The starting design was a 122-residue nanobody that sat against a VacJ-like protein from Neisseriaceae, touching it with all three CDRs. All structures and outcomes here were computed, not measured.

Target: MYFVDRTAVVLKPTARFLEWLKSTDENMPDLTIEQLRANCSVFLVPQFDEPEAVVSYFDERYRQIFEAELAGWDIDKDKWPQDMGLKAFWEFFDIEIHDIVLNMEEAELNITPVFDNMM

Starting nanobody: QVQLQESGGGLVQAGGSLRLSCAASGNIGFRDFMGWYRQAPGKEREFVAGITFAGSAEYADSVKGRFTISRDNAKNTVYLQMNSLKPEDTAVYYCAVGLFFGSLDVESMSYWGQGTQVTVSS

The two are predicted to dock like this:
């Protein structure tokens, strides 16, 4: 069992996210907020002294995260919210911060780029 | 763990149709992207079609208008209806599941089936 030098941040979709998701297609399955939150994204971020720094970390990086979260449900960008600004991001998501992160395996984590690295 | 089993491949003459199926066993969640990829001899594996849990579909340009992807979430099964088949469609067709982020890149797929051969004769 090994400590990880990261903080885990769970990105939790809100009722506003669910409202958007239901608006994208009349054939959308009838999901609950509990189902939507059953498998949230977890972000490994630097260890900060205070939670405000975690918020600032996301503030500086939110657009790519926002787009990635939406694309997982609807690839058609015309269906995405018209306002994709920082305020909208924090209306769509809450965060849950976990400072104790443990790797139960002897092997180190394997990492692979999420995108083709065209930044 | 997710395991994928393709079926429905075979030999068909040009202009014909085939319907591929891919049954998933294990946990397929609301955020899982399912797709079809193909690999012809001597070529790299390429995206064919993909579909989100919500039913949002995307297609490679080479198959638009001829192929249709669909998904039965209750059965964890994805289908590829292939119409107006051409000899250029000859390949091994692979079912794949990608986790969150909806990326179509081969490297973003976490689970792969064993593949099913589709051969289109002239």
């Amino acid at each position: 069992m090994y400590f990880v030098d990261r903080t885990a941040v769970v990105l939790k979709p809100t009722a506003r996210f669910l409202e958007w998701l239901k608006s994208t297609d009349e054939n959308m399955p009838d999901l609950t907020i509990e189902q939507l939150r059953a498998n949230c994204s977890v972000f490994l971020v630097p260890q900060f002294d205070e939670p405000e720094a975690v918020v600032s970390y996301f503030d500086e990086r939110y657009r790519q995260i926002f787009e990635a979260e939406l694309a997982g449900w609807d690839i058609d960008k015309d269906k995405w919210p018209q306002d994709m600004g920082l305020k909208a991001f924090w209306e769509f998501f809450d965060i849950e911060i976990h400072d104790i992160v443990l790797n139960m395996e002897e092997a180190e984590l394997n990492i692979t780029p999420v995108f083709d690295n065209m930044m | 763990q997710v395991q994928l089993q393709e079926s429905g491949g075979g030999l068909v003459q040009a202009g014909g149709s085939l319907r591929l199926s891919c049954a998933a066993s294990g946990n397929i969640g609301f955020r899982d992207f399912m797709g079809w990829y193909r690999q012809a001899p001597g070529k790299e594996r390429e995206f064919v079609a993909g579909i989100t849990f919500a039913g949002s579909a995307e297609y490679a340009d080479s198959v638009k208008g001829r192929f249709t992807i669909s998904r039965d979430n209750a059965k964890n099964t994805v289908y590829l209806q292939m119409n107006s088949l051409k000899p250029e469609d000859t390949a091994v067709y692979y079912c794949a599941v990608g986790l969150f982020f909806g990326s179509l890149d081969v490297e973003s797929m976490s689970y792969w089936g064993q593949g099913t051969q589709v051969t289109v004769s002239s």

Numbering is sequential along each chain, not an antibody scheme. In CDR1, Arg31 formed a salt bridge with target Glu69 and hydrogen-bonded to target Asn39 and Ser41. CDR2 lay across two target stretches, Met28–Pro29 and Trp73–Ile75. In CDR3, Phe100 and Phe101 rested on the target helix around Ala68. Each mutant was built from, and compared with, the best so far: the working design.

## Ser56 to Leu, Phe101 to Tyr

With Ser56 to Leu and Phe101 to Tyr in place, the binder was predicted to fall far below the starting design. No reliable pose emerged. Ser56 had hydrogen-bonded to target Asp74 and the Ile75 backbone, which leucine's side chain cannot do, while tyrosine brought a hydroxyl toward nonpolar target Ala68 and Val114. Either could have hurt.

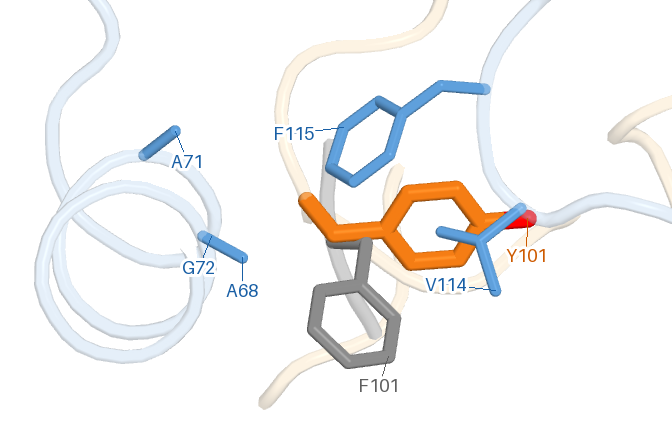
Phe101 to Tyr overlaid on the earlier pose, with the old side chain gray, the new one orange, and target residues including Ala68 and Val114 blue. In every panel, a dashed line is a polar contact in that particular model; a bond that most other predictions lack is treated as absent in the text.

## Phe33 to Val, Ser56 to Phe

Honestly, the mutant pairing Phe33 to Val with Ser56 to Phe looked like a step backward in the predictions. It could not be placed confidently. Phe33 had only grazed target Ile75, so losing the serine's hydrogen bonds seemed the likelier cause.

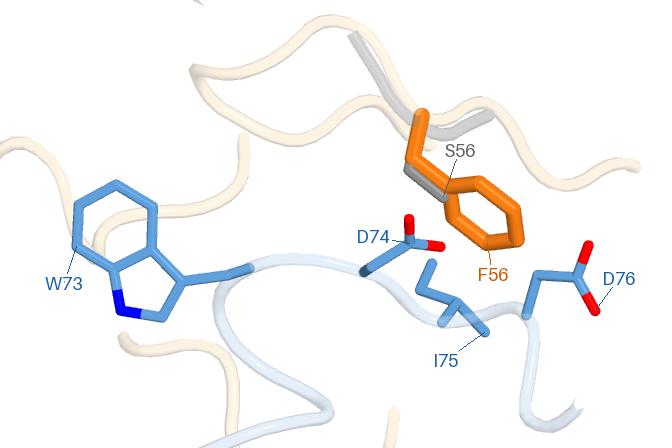
Ser56 to Phe overlaid on the earlier pose, beside target Asp74 and Ile75.

## Phe100 to Tyr, Ser108 to Tyr

Bottom line on Phe100 to Tyr and Ser108 to Tyr: improved predicted binding. Residue 100 shifted from target Ala68 and Glu69 to Ala71 and Ile75. Residue 108, previously without a steady partner, now lay against target Pro113 and Val114 and hydrogen-bonded to the Pro113 backbone. That extra reach plausibly helped, though neither change was tested alone. Both entered the working design.

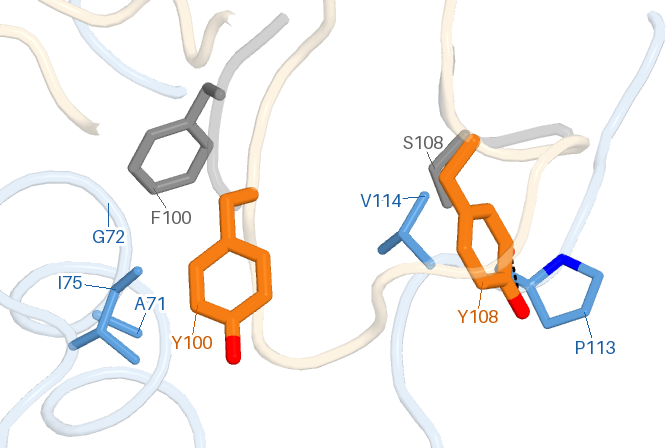
Phe100 to Tyr and Ser108 to Tyr near target Ala71, Ile75, Pro113 and Val114, with the old binder overlaid on the new pose.

## Glu58 to Lys, Tyr100 to Gly

With Glu58 to Lys and Tyr100 to Gly, the modelled binder badly underperformed the working design. Both original residues had touched target Ile75, and no convincing pose remained. Glycine removed a ring and probably loosened CDR3, while lysine reversed a charge.

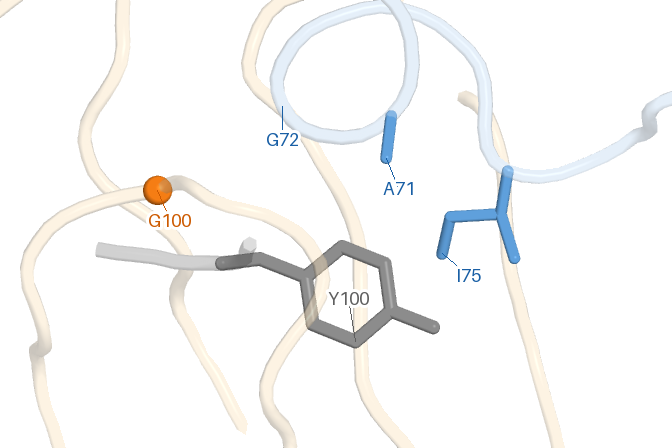
Tyr100 to Gly overlaid on the earlier pose, beside target Ala71, Gly72 and Ile75.

## Phe53 to Leu, Phe101 to Met

The mutant with Phe53 to Leu and Phe101 to Met looked like a large predicted setback. Its placement was uncertain. Phe53 had covered target Met28, Pro29 and Leu31, and Phe101 target Ala68 and Val114. Both replacements were hydrophobic, suggesting that shape mattered too.

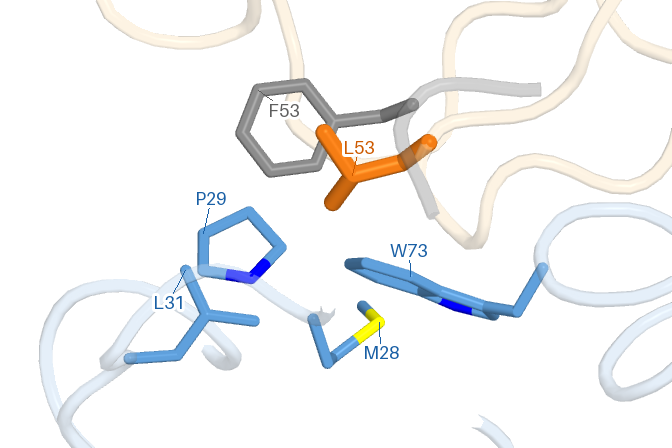
Phe53 to Leu beside target Met28, Pro29 and Leu31.

## Phe30 to Ile

Bottom line on Phe30 to Ile: better computed binding. Isoleucine kept target Gln35 and Trp73 but gave up Leu31. Elsewhere, Ala54 reached target Trp73 and Tyr100 reached target Gly72, so the smaller side chain may have let the other loops settle closer. The change was carried forward.

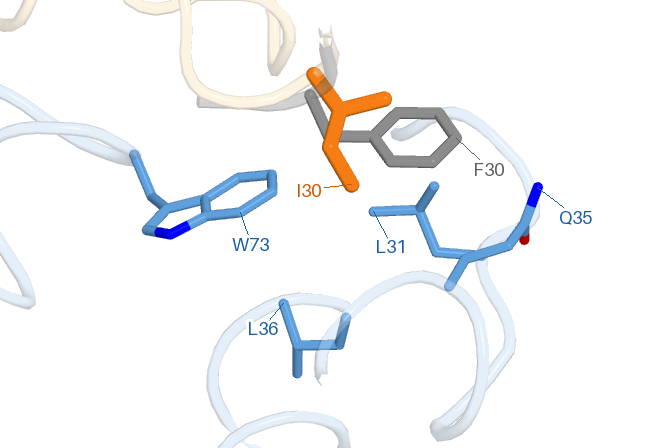
Phe30 to Ile among target Leu31, Gln35 and Trp73.

## Thr52 to Phe, Phe53 to Ser

With Thr52 to Phe and Phe53 to Ser in place, predicted binding dropped far below the working design's. The binder found no dependable pose. Thr52 had nestled against target Gly72, Trp73 and Ile75, hydrogen-bonding to the Trp73 backbone. A ring may have crowded that spot, while serine offered little to target Pro29 and Leu31.

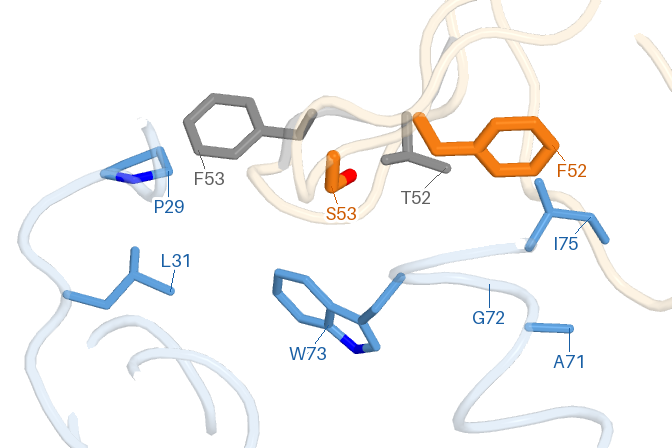
Thr52 to Phe and Phe53 to Ser near target Pro29, Leu31 and Trp73.

## Phe53 to Tyr

Honestly, the Phe53 to Tyr mutant looked like a wash in the predictions. Tyrosine left target Leu31 but stayed on Pro29, suggesting that a ring against proline, a common favorable pairing, was enough. The working design kept phenylalanine.

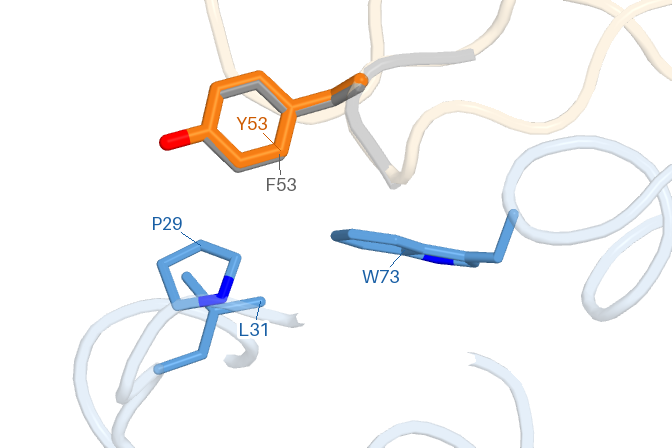
Phe53 to Tyr beside target Pro29 and Leu31.

## Ser56 to Ala, Gly102 to Ala

Bottom line on Ser56 to Ala and Gly102 to Ala: much poorer predicted binding. No pose was trustworthy. Residue 56 lost the hydroxyl suited to target Asp74. Gly102 had only brushed target Ala71, though alanine might have strained CDR3.

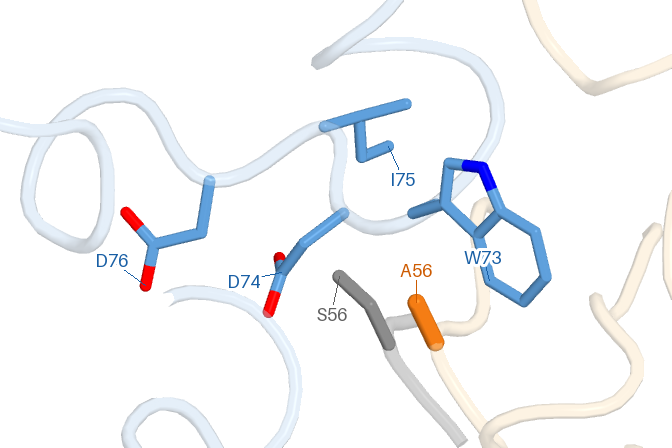
Ser56 to Ala beside target Asp74 and Ile75.

## Tyr108 to Ile

With Tyr108 to Ile in place, the binder was predicted to roughly match the working design. Isoleucine held target Val114 but not Pro113, while Ala54 lost target Trp73 and Tyr100 lost target Gly72. The contacts did not explain why this cost so little. Tyr108 stayed.

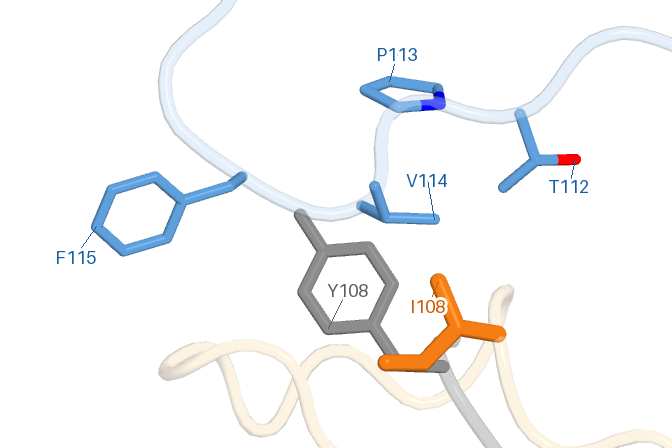
Tyr108 to Ile beside target Pro113 and Val114.

## Phe101 to Leu

The Phe101 to Leu mutant looked like a step backward in computed binding. Leucine retained target Ala68 and Val114 but missed Phe115, perhaps forfeiting a useful contact between rings. Phe33 also lost target Ile75 and Tyr100 lost target Gly72, although Tyr108 regained a hydrogen bond to target Pro113.

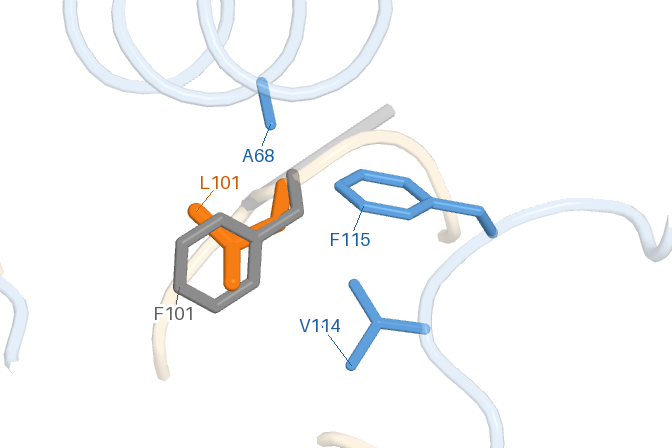
Phe101 to Leu among target Ala68, Val114 and Phe115.

## Tyr100 to Thr, Tyr108 to Leu

Bottom line on Tyr100 to Thr and Tyr108 to Leu: poorer expected binding. Threonine only skimmed target Ala71 and Gly72, losing Ile75 and a backbone hydrogen bond with Gly72. Leu108 slid from target Pro113 and Val114 to Thr112, and Phe33 left target Ile75. Thinner packing was the probable cause.

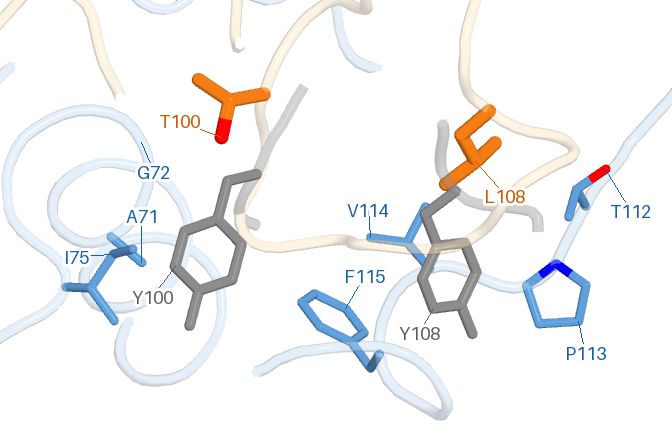
Tyr100 to Thr and Tyr108 to Leu near target Ala71, Gly72 and Thr112–Phe115.

## Ser56 to His, Tyr100 to Met

With Ser56 to His and Tyr100 to Met, the modelled binder trailed the working design by a wide margin. Its pose was unresolved. Histidine may have been too bulky beside target Asp74, and methionine lacked the flat ring that had covered target Ala71, Gly72 and Ile75.

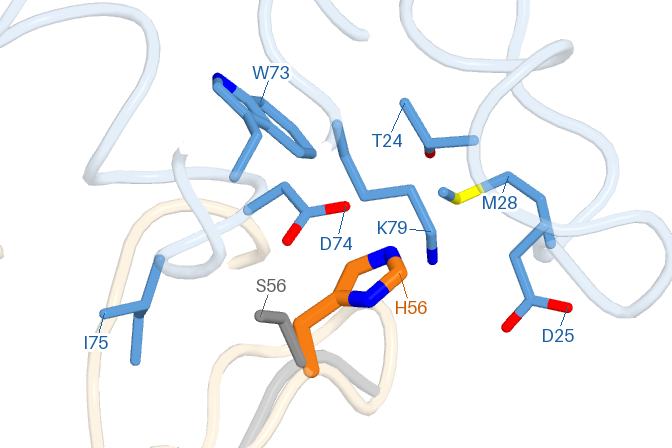
Ser56 to His near target Met28, Trp73, Asp74 and Ile75.

## Ser56 to Gly

Honestly, the Ser56 to Gly mutant looked like a big step backward in the predictions. This change alone left no credible pose. Glycine cannot crowd anything, which pointed to lost hydrogen bonds with target Asp74 and Ile75, or to a floppier CDR2.

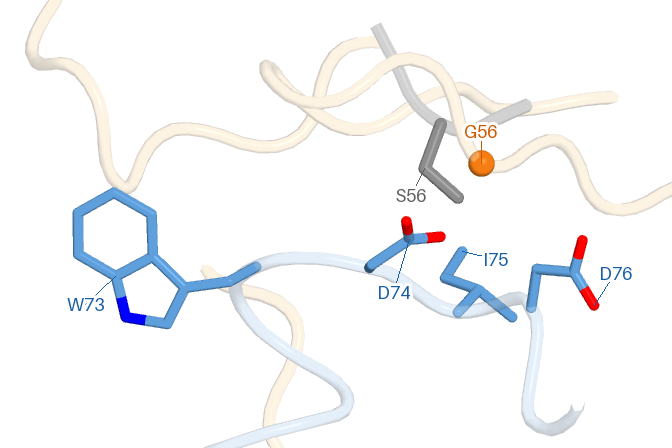
Ser56 to Gly beside target Asp74 and Ile75.

## Phe53 to Val, Ser56 to His

Bottom line on Phe53 to Val and Ser56 to His: far weaker predicted binding. The binder could not be reliably positioned. Valine removed the ring lying on target Pro29 and Leu31, and histidine probably disrupted bonding to target Asp74 and Ile75.

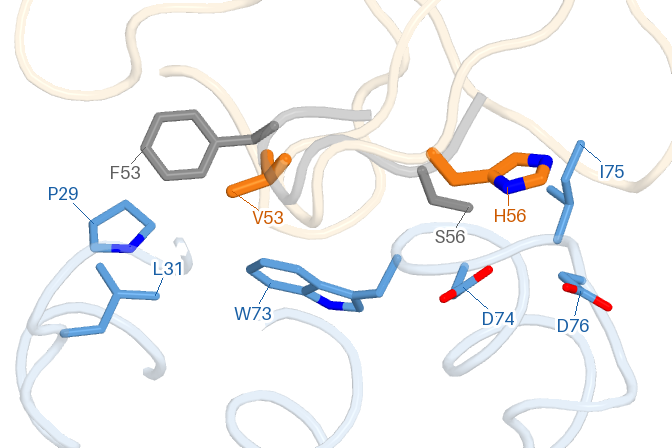
Phe53 to Val and Ser56 to His near target Pro29, Leu31, Asp74 and Ile75.

## Ala54 to Ile, Gly98 to Ser

With Ala54 to Ile and Gly98 to Ser in place, the binder was predicted to outperform the working design. Ile54 kept target Met28 and Trp73 and added Leu21 and Pro29, apparently filling a hydrophobic hollow. Ile30 and Arg31 gained packing against target Asn39, and Arg31 against target Trp73.

CDR3 also rearranged. Tyr100 left target Ala71 and Gly72 for Ala68, Val114, Phe115 and a hydrogen bond to Glu69, while Phe101 took over its old patch. Ser98 had no steady target contact but could have reshaped the loop, so the credit could not be divided. Both changes were kept.

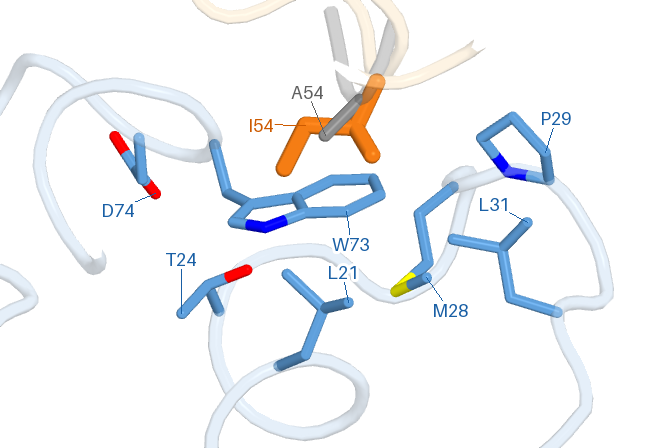
Ala54 to Ile among target Leu21, Met28, Pro29 and Trp73.

## Phe53 to Leu, Glu58 to Arg

The mutant with Phe53 to Leu and Glu58 to Arg looked like a major loss in predicted binding. No clear pose survived. Leucine took the ring off target Pro29, and arginine reversed the charge beside target Ile75. Either might have been responsible.

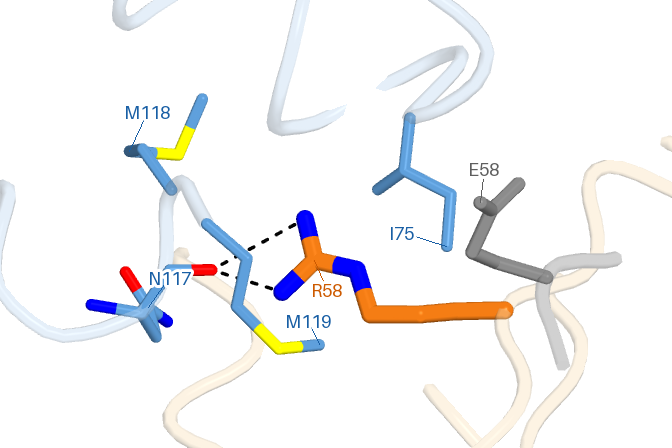
Glu58 to Arg near target Ile75 and Asn117–Met119.

## The final design and what the target wants

The best design combined Phe30 to Ile, Ala54 to Ile, Gly98 to Ser, Phe100 to Tyr and Ser108 to Tyr. It was predicted to bind far better than the start, with moderate confidence in its interface.

Final nanobody: QVQLQESGGGLVQAGGSLRLSCAASGNIGIRDFMGWYRQAPGKEREFVAGITFIGSAEYADSVKGRFTISRDNAKNTVYLQMNSLKPEDTAVYYCAVSLYFGSLDVEYMSYWGQGTQVTVSS

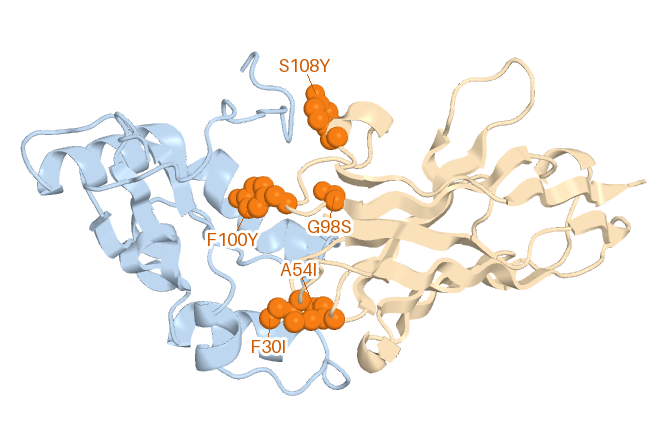
The final complex, with the target pale blue, the binder pale orange and the changed side chains as orange spheres.

The predictions favored polar anchors surrounded by hydrophobic packing. Ser56 bonded to target Asp74 and Ile75, and every mutant replacing it fared worse. Thr52 held the target Trp73 backbone, and Arg31, never varied, paired with target Glu69.

Around these, the predictions favored isoleucine over phenylalanine at binder position 30, an aromatic ring at 53 against target Pro29, and phenylalanine at 101. Ile54 with Ser98, and Tyr100 with Tyr108, were favored as pairs, and isoleucine served about equally at 108 against target Val114. They argued against replacing Ser56, against removing the rings at 53, 100 or 101, and against bulk at 52 or positive charge at 58, although only the warnings at 56 and 101 rested on single changes.